Side-chain changes in a minibinder against a Nakamurella MarR regulator

The target is a MarR-family DNA-binding transcriptional regulator from Nakamurella: MSLEQERSDLWVRMYEVVTDHLAGRRAAVAEQLGISFIKAKALRRLLPHPLGMGELTAELNTDPPYTTLLVDDLVDRDLVARATDPSDRRRKLVALTPRGAELARAAQRILAEPPAGFDRLEPEDLHRLVAMFNQMSVGHFGRS

The starting design is a helical minibinder of 92 residues: SPTIVEALIELFREALQNPSSISLASASAAFKAISEGEEEIREELAGDEAEYSFLSERASRARRAIRNGDSEETIKRRIAAVLRGLSAQLTF

Co-folded model of the target and the binder:
């Protein structure tokens, strides 16, 4: 097998590991929290501070009609509320309710769980893998 | 061989760099791949009916635009709306 073929095979395997894990995390969010993954994403984006509709649309990388559909449902569930921006009375903000914040943090914990397969690696192999990813990603993962 | 994942990565890359220059060929290929995998995509999205219906309505408009021979700009706009919705639903 050529080096080029090995690189391509590795890429496919890395992608499969990540996508399978992410699919499992999306399903876990929906099952455990009773809201769709995109709604849980919206709640997570609101954890640092309230956002305007335009800002939330940008954070979700989508469009205003879709964001409105999501926010309306979250309001109906008492997970977010609309409020007036104190610094600009014409600007409306979307903010987490206490229940919304609880679900946002729960979603964040579910999504932060690493692939179970990492537990099957010897500690030394895991250390080498981290070092290799850091080498490949210099300046990419906030290292900064 | 093209897959939904490969088509989305390709379109996403183009859209981020120059959204107005997305080629009709690239957009059509991505949309075809998504249409062929619709059932798998529906299962992946955990079956939220309102969100799936919203995406499905966009897909229907894109199919109609293609079938009617609408302008390239209209067809690309309809396909882009589908792809933005799907991208939002699949990424963290």
């Amino acid at each position: 097998m050529s080096l080029e073929q090995e690189r391509s095979d590795l890429w496919v395997r890395m992608y499969e590991v990540v996508t399978d894990h992410l699919a499992g995390r999306r399903a876990a969010v929906a099952e455990q929290l009773g809201i769709s993954f995109i709604k849980a994403k919206a709640l997570r984006r609101l954890l640092p501070h309230p956002l305007g509709m335009g800002e939330l649309t940008a954070e979700l990388n989508t469009d205003p009609p879709y964001t409105t559909l999501l926010v309306d449902d979250l309001v109906d569930r008492d997970l977010v509320a609309r409020a007036t921006d104190p610094s600009d009375r014409r600007r409306k903000l979307v903010a987490l309710t206490p229940r919304g914040a609880e679900l946002a943090r729960a979603a964040q914990r579910i999504l932060a769980e690493p692939p179970a397969g990492f537990d099957r690696l010897e500690p030394e192999d895991l250390h080498r893998l981290v070092a290799m990813f850091n080498q490949m990603s210099v300046g990419h993962f906030g290292r900064s | 061989s093209p897959t939904i994942v490969e088509a989305l990565i390709e379109l996403f890359r183009e859209a981020l760099q120059n959204p107005s220059s997305i080629s009709l060929a690239s957009a059509s290929a991505a949309f075809k791949a998504i249409s062929e995998g619709e059932e798998e995509i529906r299962e992946e999205l955990a079956g939220d009916e309102a969100e799936y219906s919203f995406l499905s309505e966009r897909a229907s408009r894109a199919r109609r635009a293609i079938r009617n021979g609408d302008s390239e700009e209209t067809i690309k706009r309809r396909i882009a709306a589908v792809l933005r919705g799907l991208s939002a639903q699949l990424t963290f």

The site is mostly helical. In one part, the target's Y66, I38 and L70 offer a nonpolar surface beside S36 and K39, and the binder meets these residues with helix 4, the loop before it and part of helix 5. In the other, the binder's C-terminal tail lies against the target's L22, F37 and L111, among the basic side chains R25, R26, K41, R44 and R45. All structures and binding effects described here are computed predictions; none has been measured. Each variant is compared with the parent sequence, the best design at that point.

The first change is E51→W in binder helix 4. The glutamate hydrogen-bonds to target S36, forms a salt bridge with K39 and lies against I38, Y66 and L70. Predicted binding is essentially unchanged, and the parent sequence stays. The tryptophan keeps only Y66, while binder D48 picks up the bond to target S36 and binder E6 gains one to target Y15. Binder E44 and Q89 lose their polar links to target R26 and Y66. The large ring and the new bonds may offset the losses.

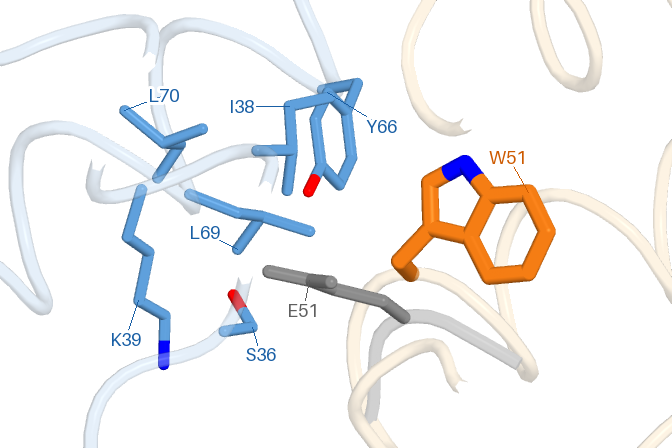
E51→W, with the old side chain in gray, the new one in orange, and target residues including S36, K39 and Y66 in blue. Each close-up shows one of several predicted models, with close polar atoms joined by dashes; a bond that most other predictions lack is treated as absent in the text.

T91→W and F92→W together enlarge the binder's tail. T91 hydrogen-bonds to target K41, while F92 nestles against target L22, R25, F37 and L111 and makes backbone hydrogen bonds to R44 and R45. The variant underperforms in silico. It cannot be placed reliably on the target, so crowding by adjacent indole rings is only a guess at the cause.

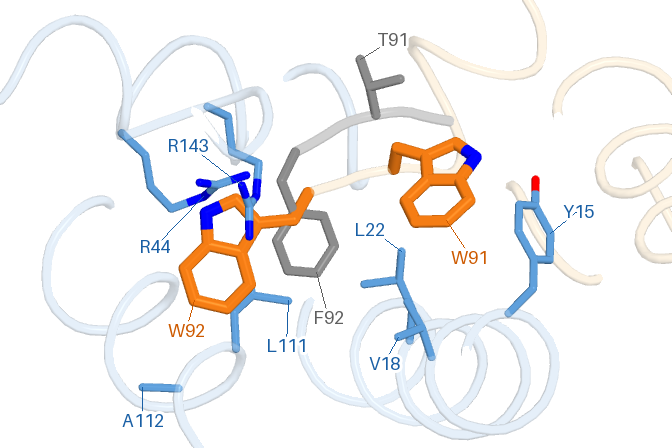
T91→W and F92→W, with target residues including Y15, L22, R44 and L111.

The next variant combines V5→S, at a helix 1 residue that grazes target Y15, with E51→K, at the partner of target S36 and K39. Predicted binding is weaker, and no dependable arrangement of the complex emerges. A lysine facing K39 could be repelled, though its effect cannot be separated from that of the serine.

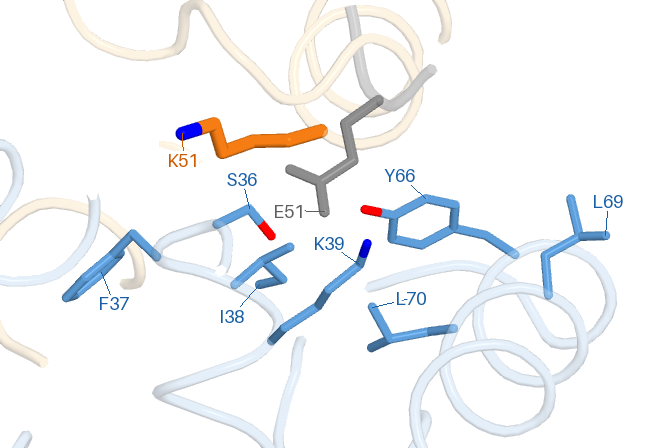
E51→K, with target residues including S36, I38, K39 and Y66.

G85→V adds a side chain in binder helix 5, where the glycine has no consistent contact with the target. Predicted binding is much stronger, and this becomes the parent sequence. The valine rests against target Y66, and binder A50 now meets target L69. Covering more nonpolar surface is the likely benefit, and replacing a flexible glycine may also steady the helix. The gain comes despite binder D48 moving close to the like-charged target D73, and binder E44, D48 and E51 losing contacts with target R26, S36 and I38, respectively.

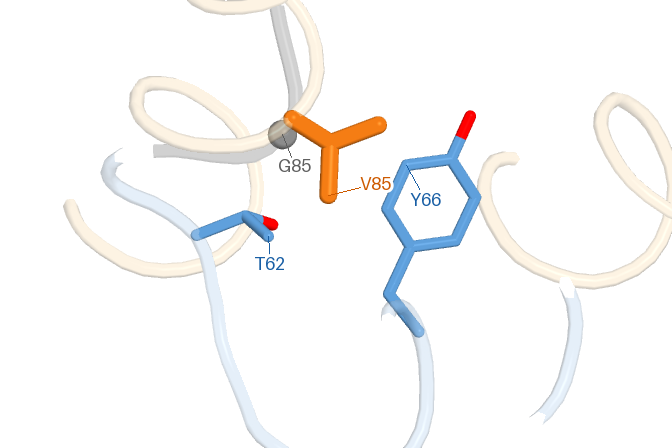
G85→V, with target T62 and Y66.

G47→Q alters a binder loop residue that brushes target S36, and T91→V removes the hydroxyl from the threonine bonded to target K41. The pair comes out far behind in the prediction. Q47 still only skims S36. V91 keeps the backbone bond to K41 but loses the other hydrogen bond, and binder F92 loses its backbone bond to target R44. Regained contacts with target R26 and Y66 do not compensate. A less well anchored tail could be responsible, as could a loop deprived of its glycine.

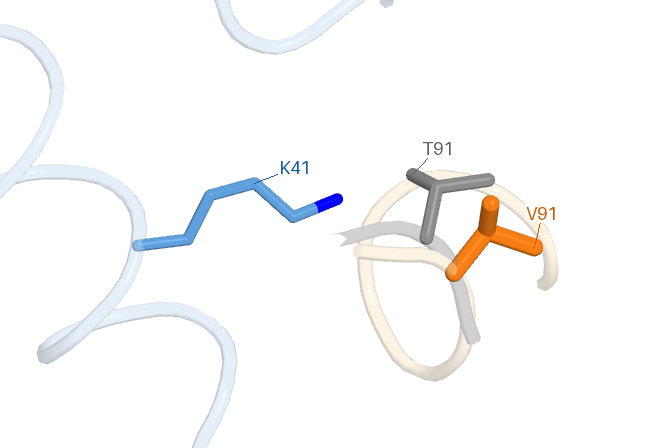
T91→V, with target K41.

In helix 4, A50→E replaces the alanine that sits against target L69. The change is predicted to impair binding. The glutamate hardly reaches L69, although the binder gains contacts elsewhere with target T19, R26 and I38. A small nonpolar group probably suits the leucine surface better than a carboxylate, which prefers to stay in water.

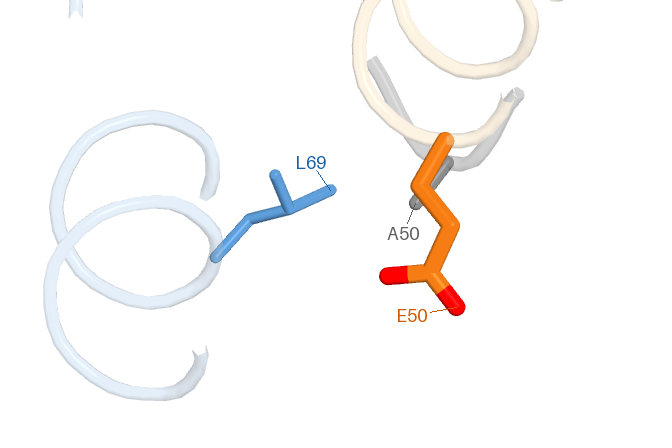
A50→E, with target L69.

E51→M puts an uncharged chain of similar length in place of the glutamate, which in this parent sequence bonds to target S36 and K39 and touches Y66 and L70. Predicted binding is sharply reduced. The modelled complex is too uncertain to read, but methionine cannot form the salt bridge and may lack the broad surface that could make up for it.

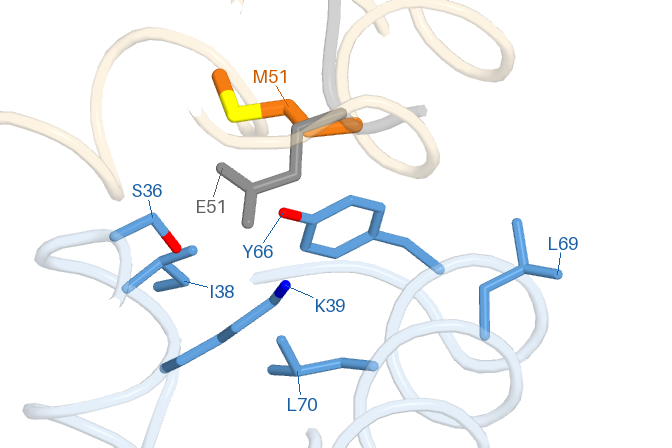
E51→M, with target residues including S36, K39, Y66 and L70.

At the binder's C terminus, F92→V shrinks the side chain lying against target L22, F37 and L111. The variant comes out about level in the prediction and is not carried forward. Valine retains L22 alone of those, together with the backbone bonds to target R44 and R45. This suggests that the ring adds less than its many neighbours would imply.

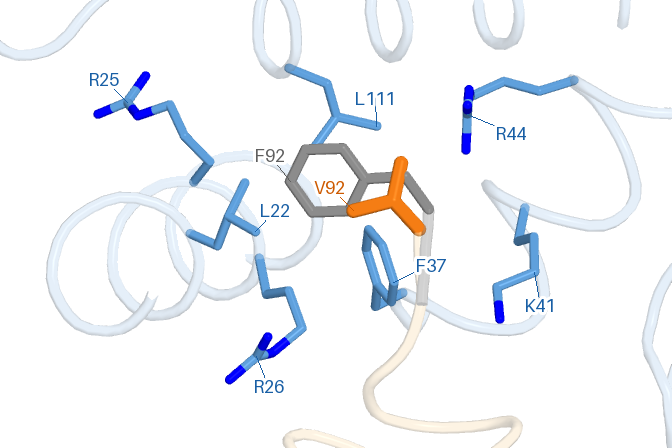
F92→V, with target residues including L22, F37, R44 and L111.

A50→S and E51→Y change adjacent helix 4 residues, the first touching target L69 and the second bonded to target S36 and K39. The variant underperforms by a wide margin in silico. S50 hydrogen-bonds to K39 instead of covering L69, and Y51 contacts only target Y66. Binder D48 and A88 gain some packing, but V85 and Q89 lose their contacts with Y66, and binder R58 loses its salt bridge to target D63. The pair seems to disturb the whole patch around Y66, and neither change can be singled out.

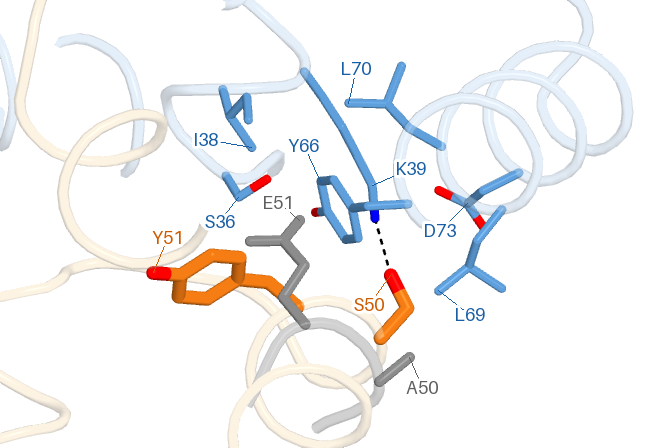
A50→S and E51→Y, with target residues including S36, K39, Y66 and L69.

F92→W, now alone, enlarges the ring that meets target L22, F37 and L111. Predicted binding is about the same, so the parent sequence stands. Tryptophan keeps those contacts and the backbone bonds, and adds target R25. There appears to be room for a larger ring but little reward for it.

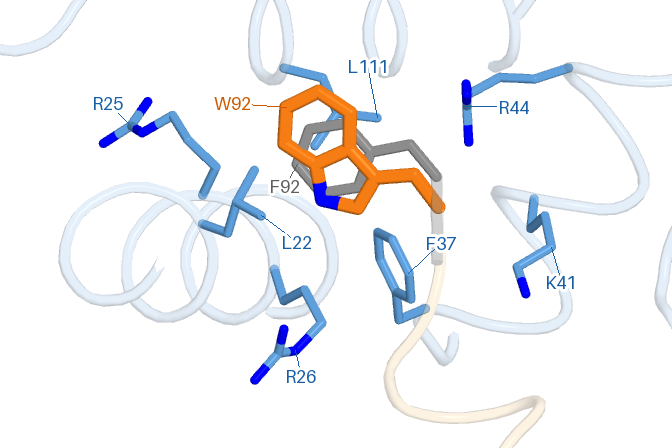
F92→W, with target residues including L22, R25, F37 and L111.

E51→N removes the charge paired with target K39, and the accompanying F92→L replaces the ring beside target L22, F37 and L111. Predicted binding is far weaker. N51 touches and hydrogen-bonds to target Y66, giving up S36, K39 and L70, while L92 loses only F37. Since position 92 has tolerated both valine and tryptophan, suspicion falls on the asparagine.

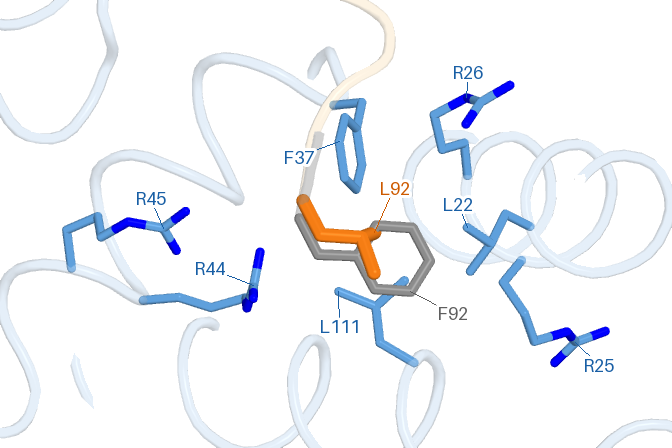
F92→L, with target residues including L22, F37, R45 and L111.

The following variant carries E51→N by itself, again replacing the partner of target S36 and K39. It falls far behind the parent sequence in the prediction, and its position on the target is unresolved. The asparagine is therefore enough to cause a large loss, plausibly because a short, neutral amide offers neither a salt bridge nor much packing surface.

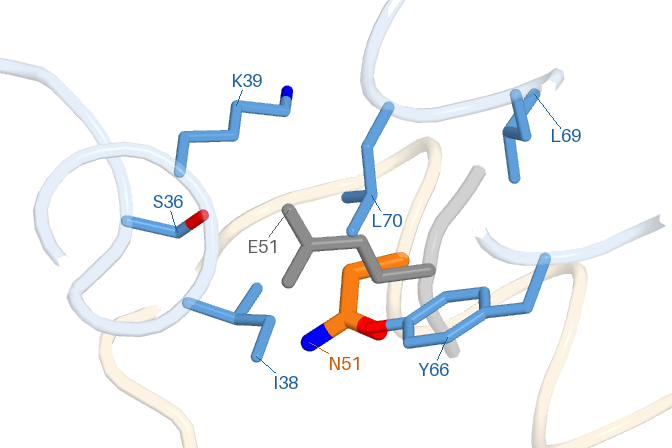
E51→N, with target residues including S36, K39, Y66 and L70.

L90→E and F92→G remove nonpolar side chains from the end of the binder. L90 leans on target R26 and makes a backbone bond to it, while F92 covers target L22, F37 and L111. Predicted binding is effectively unchanged, and neither change is kept. E90 now makes a backbone bond to target K41, and G92 holds only the one to R45. Binder Q89 trades its bond to target Y66 for a backbone bond to R26, and binder R84 reaches target T62 and D63. Binder A50 leaves target L69, and T91 loses its backbone bond to K41. The tail apparently can settle another way, with new polar contacts balancing the lost packing.

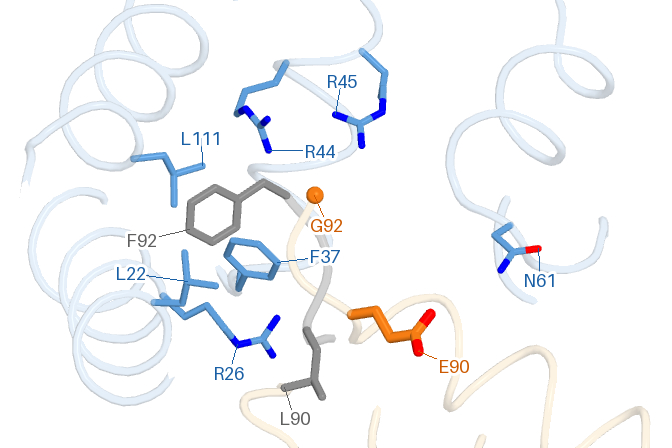
L90→E and F92→G, with target residues including L22, R26, R44 and R45.

In helix 5, R84→W replaces a residue in slight contact with target N61 and T62, and A88→R replaces one whose backbone bonds to target K41. Together they are predicted to impair binding severely. No trustworthy placement results, so contacts cannot explain the loss. An arginine near K41 might bring both crowding and repulsion, but the tryptophan could also be responsible.

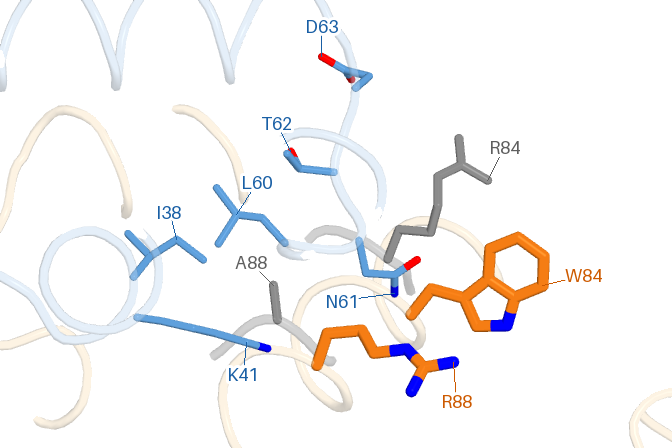
R84→W and A88→R, with target residues including K41, N61 and T62.

A46→G changes a binder loop residue that makes no lasting contact, and Q89→N shortens the helix 5 amide that hydrogen-bonds to target Y66. This variant outperforms the parent sequence in silico and takes its place. N89 keeps the bond to Y66 and also fits against target I38, while G46 lightly brushes target S36. The shorter amide may sit more snugly, or the glycine may relax the loop; their contributions are not separated.

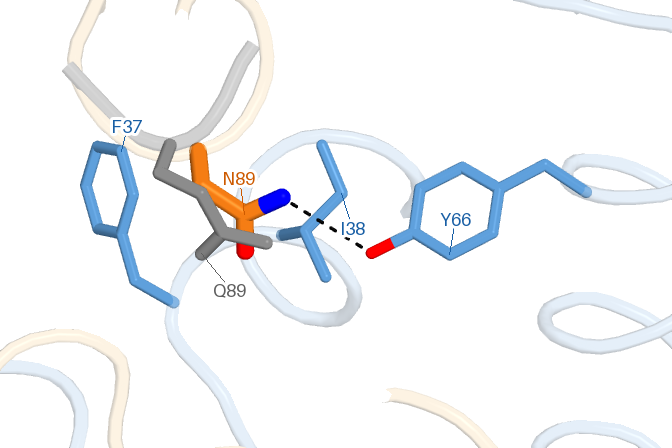
Q89→N, with target F37, I38 and Y66.

E51→D shortens the acid that now contacts target S36, K39 and L70, and F92→V trims the side chain against target L22, R25, F37 and L111. Predicted binding is reduced. D51 preserves the bonds to S36 and K39 but no longer reaches L70, and V92 keeps only L22 and the backbone bond to target R45. Binder A50 loses target L69, although binder D48 gains a salt bridge with target R77. Valine was tolerated in the previous parent sequence, which points toward the shorter acid as the cause without proving it.

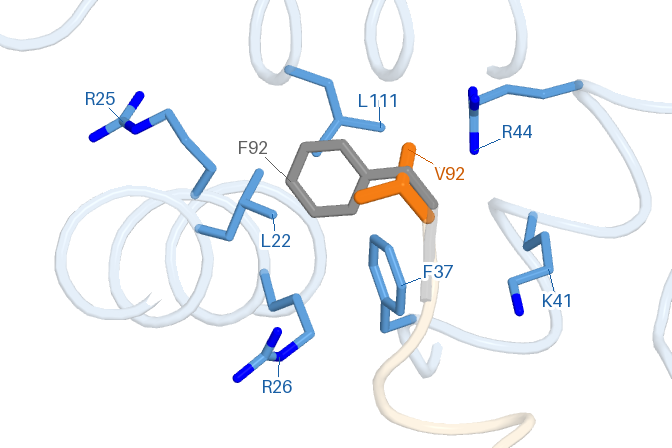
F92→V, with target residues including L22, R25, F37 and L111.

The best design overall carries A46→G, G85→V and Q89→N. Its predicted binding is much stronger than that of the starting design, and its interface is modelled with confidence. Its sequence is: SPTIVEALIELFREALQNPSSISLASASAAFKAISEGEEEIREELGGDEAEYSFLSERASRARRAIRNGDSEETIKRRIAAVLRVLSANLTF

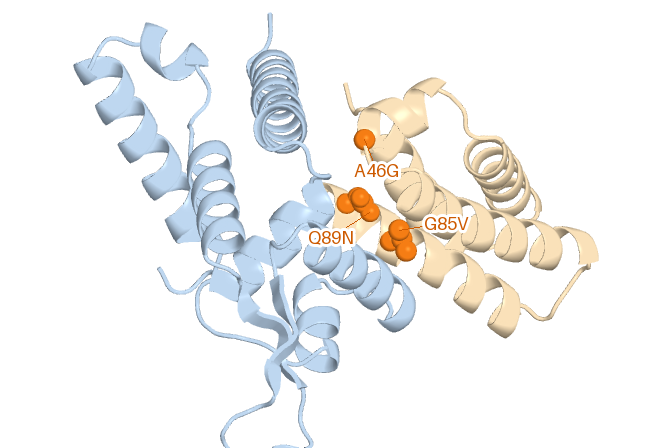
The final complex, with the target in pale blue, the binder in pale orange and the side chains that differ from the start as orange spheres.

The predictions favor a binder that fits closely around target Y66 and its nonpolar neighbours. Valine at binder position 85 gives the clearest gain. Around it, binder F54 covers target P65, Y66 and L69, and alanine at 50 suits L69 better than glutamate does. Asparagine at 89, favored together with glycine at 46, links target Y66 and I38. At binder position 51 the predictions favor glutamate, which has the charge to pair with target K39, accepts a hydrogen bond from S36 and is long enough to reach L70. Only tryptophan matches it, and that comparison is made in the starting design.

In the tail, the predictions are consistent with backbone hydrogen bonds from binder positions 88 to 92 to target R26, K41, R44 and R45 mattering more than the size of the last side chain, which can be valine, phenylalanine or tryptophan. They argue against methionine or asparagine at 51 and an acid at 50. On the less direct evidence of paired changes, they also disfavor lysine, tyrosine or aspartate at 51, nonpolar replacements for T91, and bulky substitutions at 84 and 88 together.